The target was a peroxiredoxin from Aquificales, possibly a single domain of the full protein. Its binding site was a mostly helical surface, where small polar side chains and exposed backbone lay among hydrophobic residues. The binder was a 68-residue minibinder with three helices. All structures and binding effects described here came from computation, and none was measured.

Target sequence: MSKLAFVLSTQVHEKLQLAAMMGSIHATVGGEVLFFVSMNAILAFKKNTELKDRVIPEGEFSKLMLTKNVPNFINIIKQTKMLGDVKVYACSMAMDVLGWHIEDLEEGLFDDVIGLTSFFDMAEDAKIIFV

Starting binder sequence: NNYSEEEKKALQEIWRARFIAAAREFKEKGSKEALEEIREILKKARAIKGMRRFLVRLHFEFLYILNN

Computed backbone of the complex, before any changes:
Amino acid sequence: MSKLAFVLSTQVHEKLQLAAMMGSIHATVGGEVLFFVSMNAILAFKKNTELKDRVIPEGEFSKLMLTKNVPNFINIIKQTKMLGDVKVYACSMAMDVLGWHIEDLEEGLFDDVIGLTSFFDMAEDAKIIFV
Amino acid sequence: NNYSEEEKKALQEIWRARFIAAAREFKEKGSKEALEEIREILKKARAIKGMRRFLVRLHFEFLYILNN
Repeated sequence: MSKLAFVLSTQVHEKLQLAAMMGSIHATVGGEVLFFVSMNAILAFKKNTELKDRVIPEGEFSKLMLTKNVPNFINIIKQTKMLGDVKVYACSMAMDVLGWHIEDLEEGLFDDVIGLTSFFDMAEDAKIIFV
Repeated sequence: NNYSEEEKKALQEIWRARFIAAAREFKEKGSKEALEEIREILKKARAIKGMRRFLVRLHFEFLYILNN
């Protein structure tokens, strides 16, 4: 099964949700999934944050999802990691810009803080999806 | 492996029942044994060609059990 590597750069709710769903399906059927979280996306993964405060609800679909009881992208990724091969990394440059450490991020989700060089090494044979 | 469609259906019925029971136990008790049962069922199903829809169904049932 091929490897998918998602580079998450957006805080837009519906885009994060779709990326999480895509990764979850790939991992569920036996694929390898990497998430590399940087730029505005890192803000969506801060610990102790309610969903409405994690994301930018751009557009009617993003806003509609906030009113529905659906599994959110955080829960989807966490629960998929229990069942399949999913690794989640925070961009070291983005963390340096914010003055954050891994302890500031959602608990039980991130595997490490790494740079782009390390990410590209891990994603060498992966299909890369920029979100 | 080379299972007939009838054999795949029979396996899916058995595995789904075991999976749901294990997922409920895992939600209730956090049992490592229940999680390993879930993982073993997924591993077995992944080894059989034509099980993708079944695997996705199990995954979404896991999500709904854990979130409800």

One side of the site ran from target Met21 to Gly30, and the other from Asn75 to Gly84. In the starting model, the binder's third helix touched both sides, its second helix lay against the ends of the two target helices, and its first helix contributed Phe26. Substitutions were always in the binder, and each design was built from and compared with the incumbent, the best design up to that point.

With phenylalanine in place of Leu55, predicted affinity decreased sharply. The leucine had packed against target Val29, and the ring touched both Val29 and Thr28. Binder Ile38 also gained contact with target Leu83, but binder Arg46 lost its hydrogen bonds to the backbone of Ala27 and Leu83, along with its packing on Gly30. The bulkier side chain probably disturbed the neighboring arginine, at a cost the added contacts could not repay.

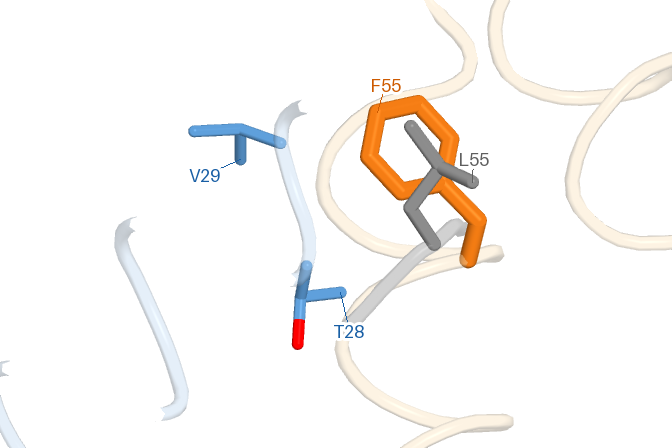
Phenylalanine in place of Leu55 beside target Thr28 and Val29, with the old side chain gray, the new one orange and target residues blue. Here and below, any dashes link polar atoms that lie close in one sampled model; the description keeps to bonds found in a majority of the models.

Glutamine in place of Asn68 left predicted affinity about the same. This residue, at the binder's C-terminus, had only grazed target Asn69, and the longer amide found no lasting partner.

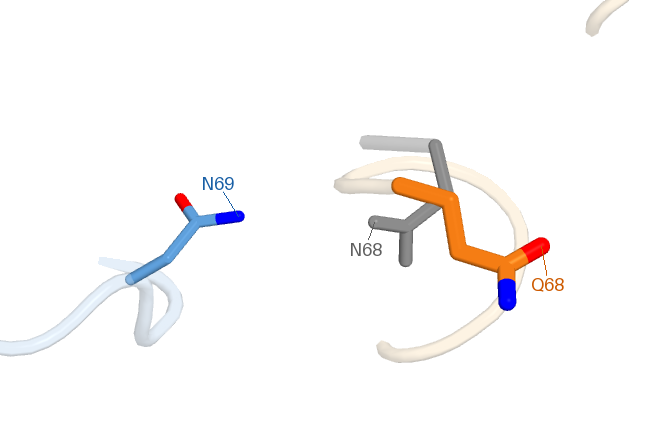
Glutamine in place of Asn68, with target Asn69.

Glycine in place of Tyr64, in the third helix, made little difference to predicted binding. Neither residue made steady contact with the target. Glycine generally weakens a helix, but no such cost was apparent here.

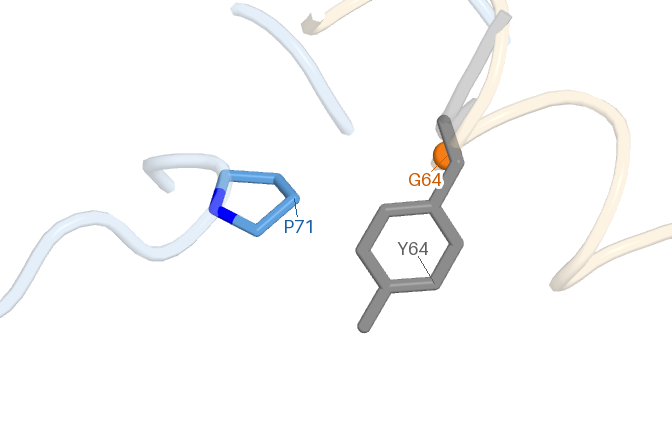
Glycine in place of Tyr64, with target Pro71.

A design with aspartate in place of Arg39 and tyrosine in place of Val56 was far less likely to bind, by the model, which could not place it confidently on the target. Arg39 had hydrogen-bonded to the backbone of target Met82, while Val56 had sat just within reach of Ile25, Thr28 and Val29. Aspartate cannot donate that bond, and tyrosine may have been too large for the space, but the two effects could not be separated.

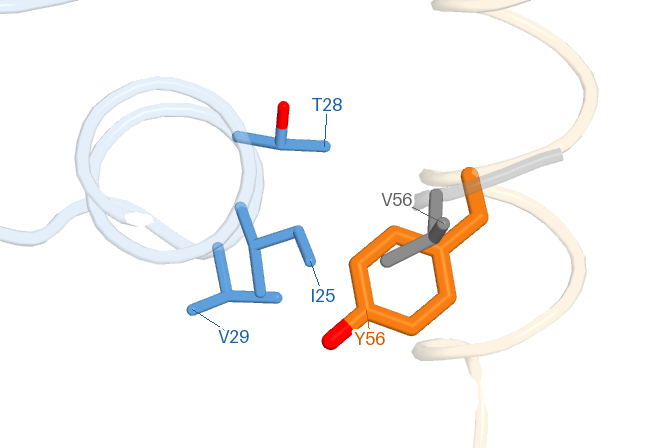
Tyrosine in place of Val56, with target Ile25, Thr28 and Val29.

Glutamine in place of Phe62 was predicted to destabilize the complex. The ring had covered target Gln79, Met82 and Leu83, whereas the glutamine packed only against Gln79. Binder Asn67 traded its hydrogen bond to Gln79 for one to the backbone of target Asn69, and binder Ile38 picked up Leu83. A polar amide was probably a poor cover for the methionine and leucine.

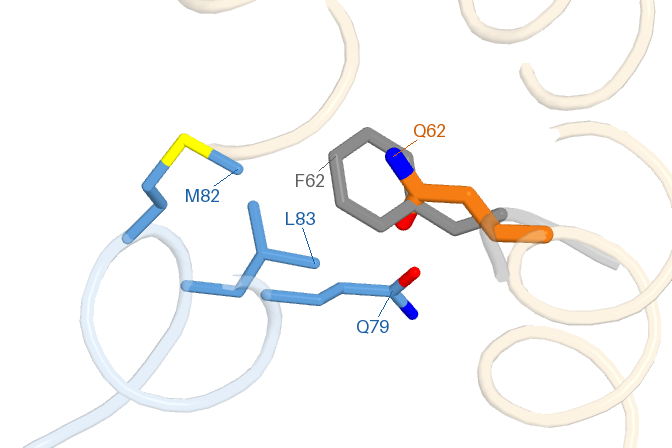
Glutamine in place of Phe62, with target Gln79, Met82 and Leu83.

Glutamate in place of Arg46 was predicted to impair binding severely. The arginine had hydrogen-bonded to the backbone of target Ala27, Thr28 and Leu83 and packed against Val29 and Gly30; with glutamate, no reliable bound arrangement emerged. Helix ends expose carbonyl oxygens, which suit a positively charged hydrogen-bond donor and would be expected to repel a carboxylate.

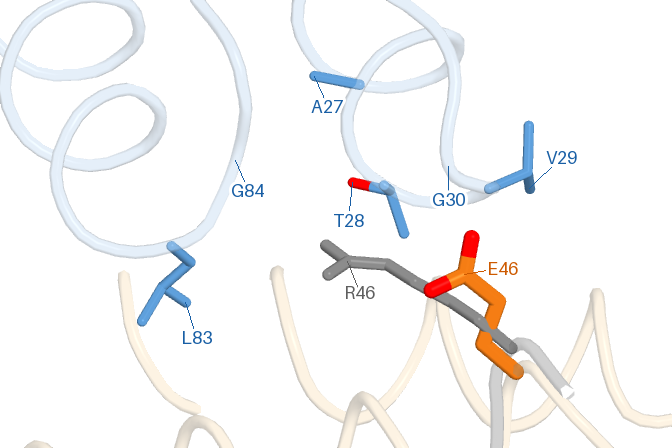
Glutamate in place of Arg46, with target Ala27, Thr28, Val29, Gly30, Leu83 and Gly84.

Predicted affinity decreased with threonine in place of Leu55. The shorter, more polar residue packed on target Thr28 instead of Val29, and new contact between binder Ile38 and target Leu83 did not make up the difference. Taken with the phenylalanine result, this suggested that the position needed a medium-sized hydrophobic side chain, long enough to reach Val29 without crowding its surroundings.

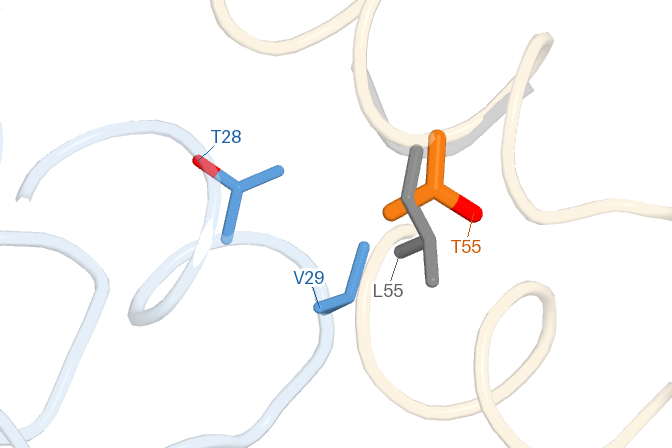
Threonine in place of Leu55, with target Thr28 and Val29.

Alanine in place of Asn68 had no appreciable effect on predicted affinity. The faint contact with target Asn69 disappeared, as it had with glutamine, so the terminal side chain appeared to contribute little.

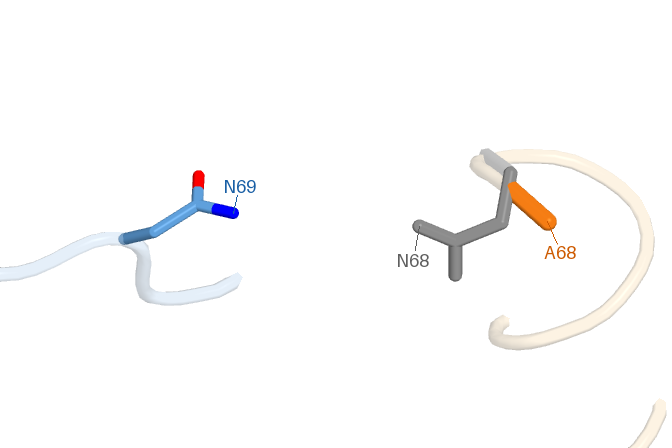
Alanine in place of Asn68, with target Asn69.

With valine in place of Leu35, the design was about as likely to bind as the incumbent, by the model. From the second helix, the leucine had brushed target Met82 and Leu83, and the valine brushed only Met82. The lost contact was presumably too light to matter.

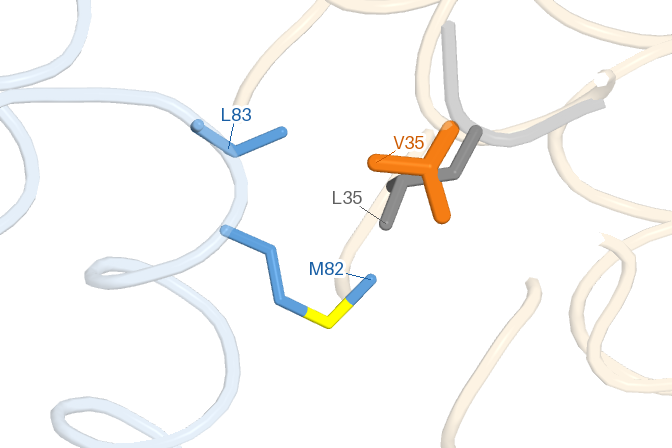
Valine in place of Leu35, with target Met82 and Leu83.

Aspartate in place of Glu61, together with methionine in place of Leu66, was predicted to stabilize the complex, and this design became the incumbent. Neither acidic residue at position 61 had a steady target partner, and methionine packed on target Gln79 just as leucine had. The flexible methionine may have fitted more comfortably, but the contacts did not explain the gain, and neither substitution was tried alone.

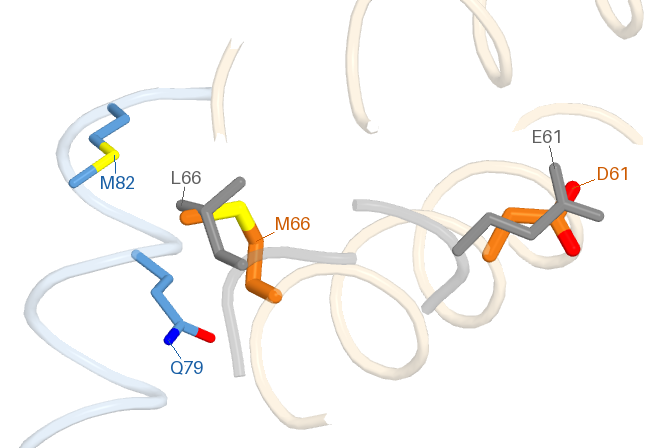
Methionine in place of Leu66 and aspartate in place of Glu61, with target Gln79 and Met82.

Leucine in place of Ile38 increased predicted affinity and was carried forward. The isoleucine had made only marginal contact with target Leu83, while the leucine packed against it. Leucine branches one carbon farther from the backbone, which may have brought its methyl groups closer to the target in this incumbent.

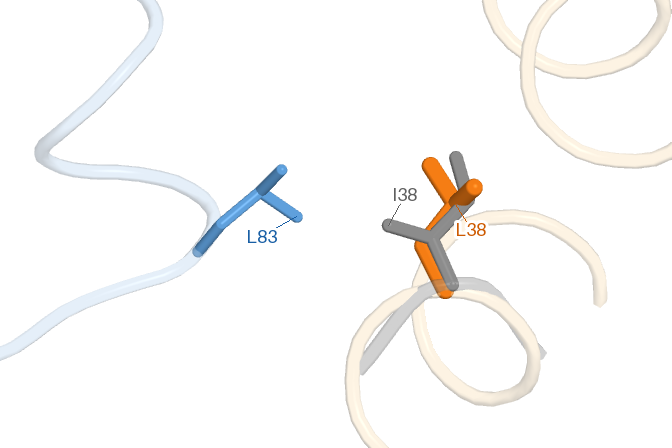
Leucine in place of Ile38, with target Leu83.

Serine in place of Phe19, in the first helix, left the predicted stability of the complex essentially unchanged. The ring had scarcely reached target Leu83, and the serine made no steady contact. Elsewhere, binder His59 gained packing against target Thr80. Despite its size, the phenylalanine seemed to add little to the interface.

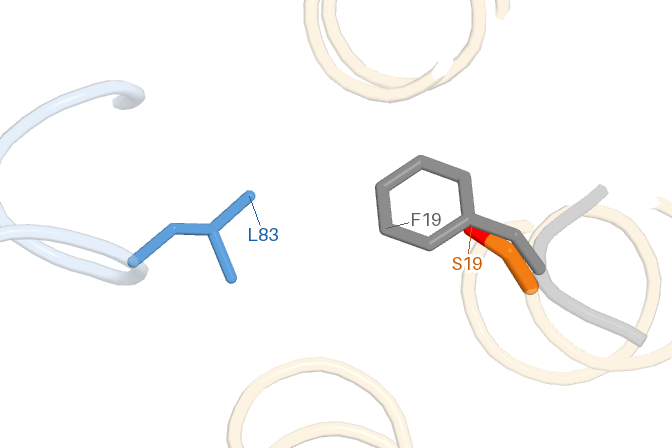
Serine in place of Phe19, with target Leu83.

Predicted affinity also held steady with leucine in place of Phe26. Both side chains packed against target Met82, and binder Leu35 now did so too. The methionine apparently accepted an aliphatic partner as readily as an aromatic one.

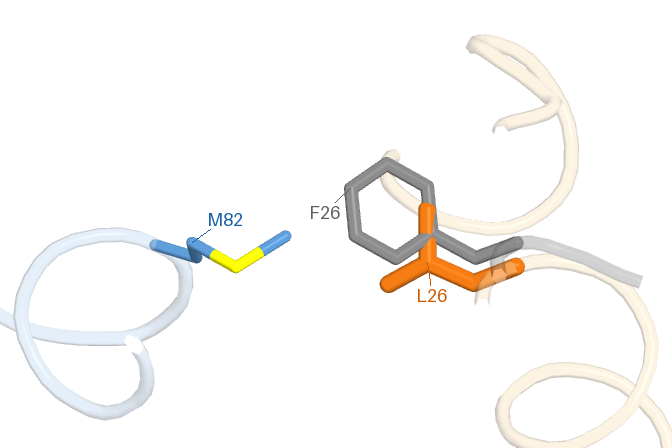
Leucine in place of Phe26, with target Met82.

Tyrosine in place of Arg46 was predicted to destabilize the complex greatly. The ring kept the packing on target Val29 and Gly30 and reached Met1, while binder His59 gained contact with Thr80. However, the hydrogen bonds to the backbone of Ala27, Thr28 and Leu83 were all lost. Since an uncharged replacement had now fared badly as well as an acidic one, the arginine's value probably lay in those bonds and its positive charge, more than in its packing.

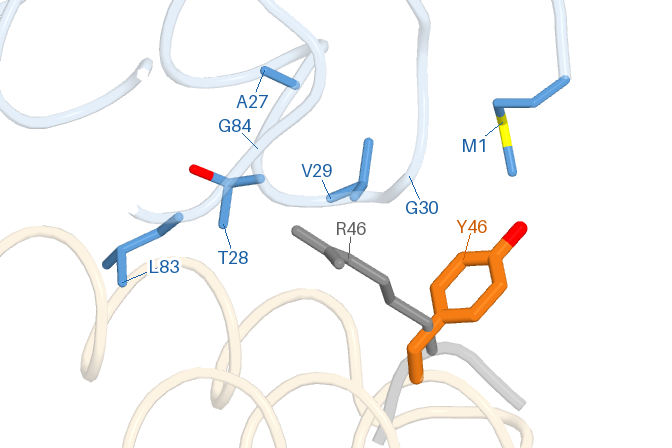
Tyrosine in place of Arg46, with target Met1, Ala27, Thr28, Val29, Gly30, Leu83 and Gly84.

Lysine in place of Glu13 neither improved nor impaired predicted binding. The substitution reversed a charge in the first helix, at a position where neither side chain engaged the target.

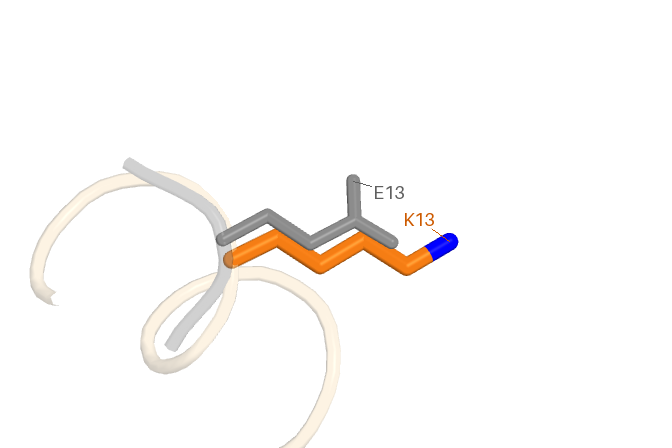
Lysine in place of Glu13, with no target residue close enough to be drawn.

Leucine in place of His59 was predicted to improve binding, giving a new incumbent. In the preceding incumbent, the histidine had packed against target Ser24 and Thr28 and hydrogen-bonded to both. Leucine gave up those bonds, kept the packing and added contact with Ile25. A buried hydrogen bond must repay the cost of stripping water from both partners, so a well-fitting hydrophobic side chain may have been worth more here, even beside two hydroxyl groups.

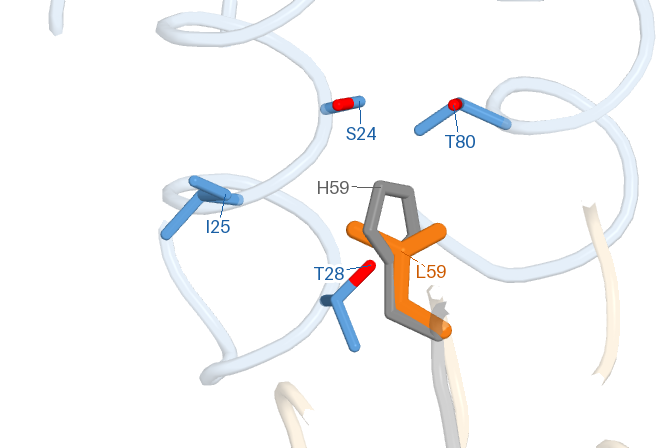
Leucine in place of His59, with target Ser24, Ile25, Thr28 and Thr80.

When aspartate in place of Arg46 was combined with leucine in place of Arg52, predicted affinity decreased steeply. The short aspartate made none of the arginine's backbone hydrogen bonds and only skimmed target Val29 and Gly30. Leucine at position 52 preserved the packing on Val29. Binder Leu35 gained contact with target Met82, and binder Leu63 lost contact with Met21. The earlier single substitutions at position 46 made the aspartate the likelier cause, although the leucine's own effect remained unknown.

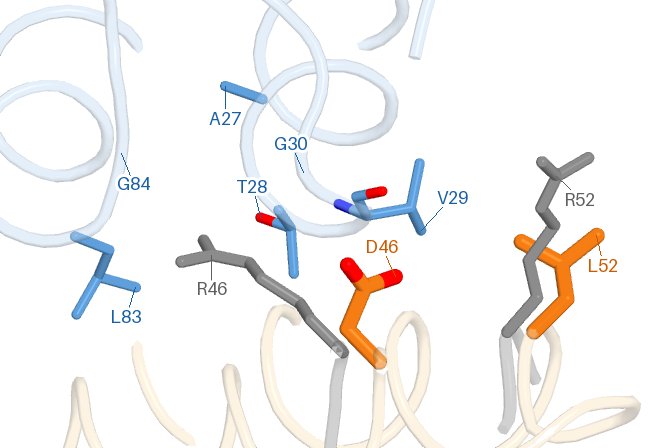
Aspartate in place of Arg46 and leucine in place of Arg52, with target Ala27, Thr28, Val29, Gly30, Leu83 and Gly84.

Isoleucine in place of Leu38, restoring the starting residue, left predicted affinity roughly level, and the incumbent kept its leucine. Contact with target Leu83 became marginal again, while binder Phe62 gained packing on Met82. That gain may have offset the loss. Leucine's earlier advantage was thus not reproduced with Leu59 present, suggesting that it depended on the surrounding interface.

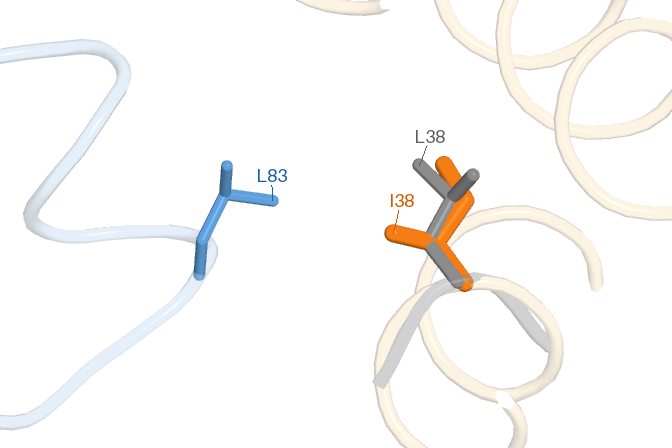
Isoleucine in place of Leu38, with target Leu83.

The best design overall carried leucine in place of Ile38, leucine in place of His59, aspartate in place of Glu61 and methionine in place of Leu66. It was far more likely to bind than the starting design, by the model, and its interface was predicted with confidence. That interface also included packing of binder Phe60 and Leu63 against target Met21.

Final binder sequence: NNYSEEEKKALQEIWRARFIAAAREFKEKGSKEALEELREILKKARAIKGMRRFLVRLLFDFLYIMNN

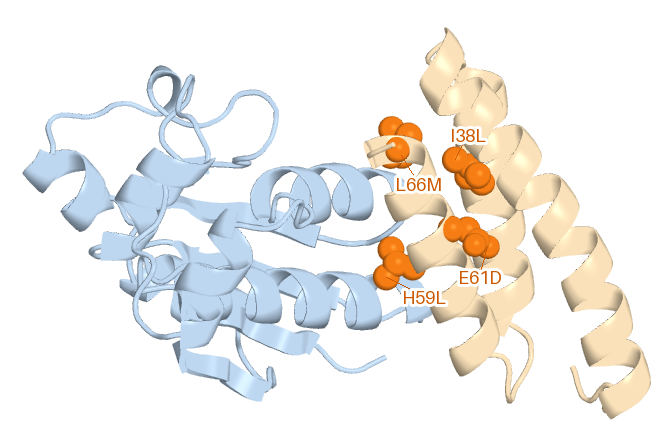
The whole final complex, with the target pale blue, the binder pale orange and the side chains that differ from the start as orange spheres.

For this target, the predictions favored arginine at binder position 46, hydrogen-bonding to the backbone at the ends of both target helices, with hydrophobic packing alongside it. That packing came from leucine at 55 against target Val29, leucine at 59 against Ser24, Ile25 and Thr28, and phenylalanine at 62 against Gln79 and Leu83. Leucine at 38 was favored in one setting and matched by isoleucine in another, and either phenylalanine or leucine served at 26. Methionine at 66 and aspartate at 61 were supported only as a pair. Binder positions 13, 19, 35, 64 and 68 tolerated the substitutions tried. The predictions argued against acidic or aromatic residues at 46, a bulky ring or a small polar residue at 55, a polar amide at 62, and the combination of aspartate at 39 with tyrosine at 56.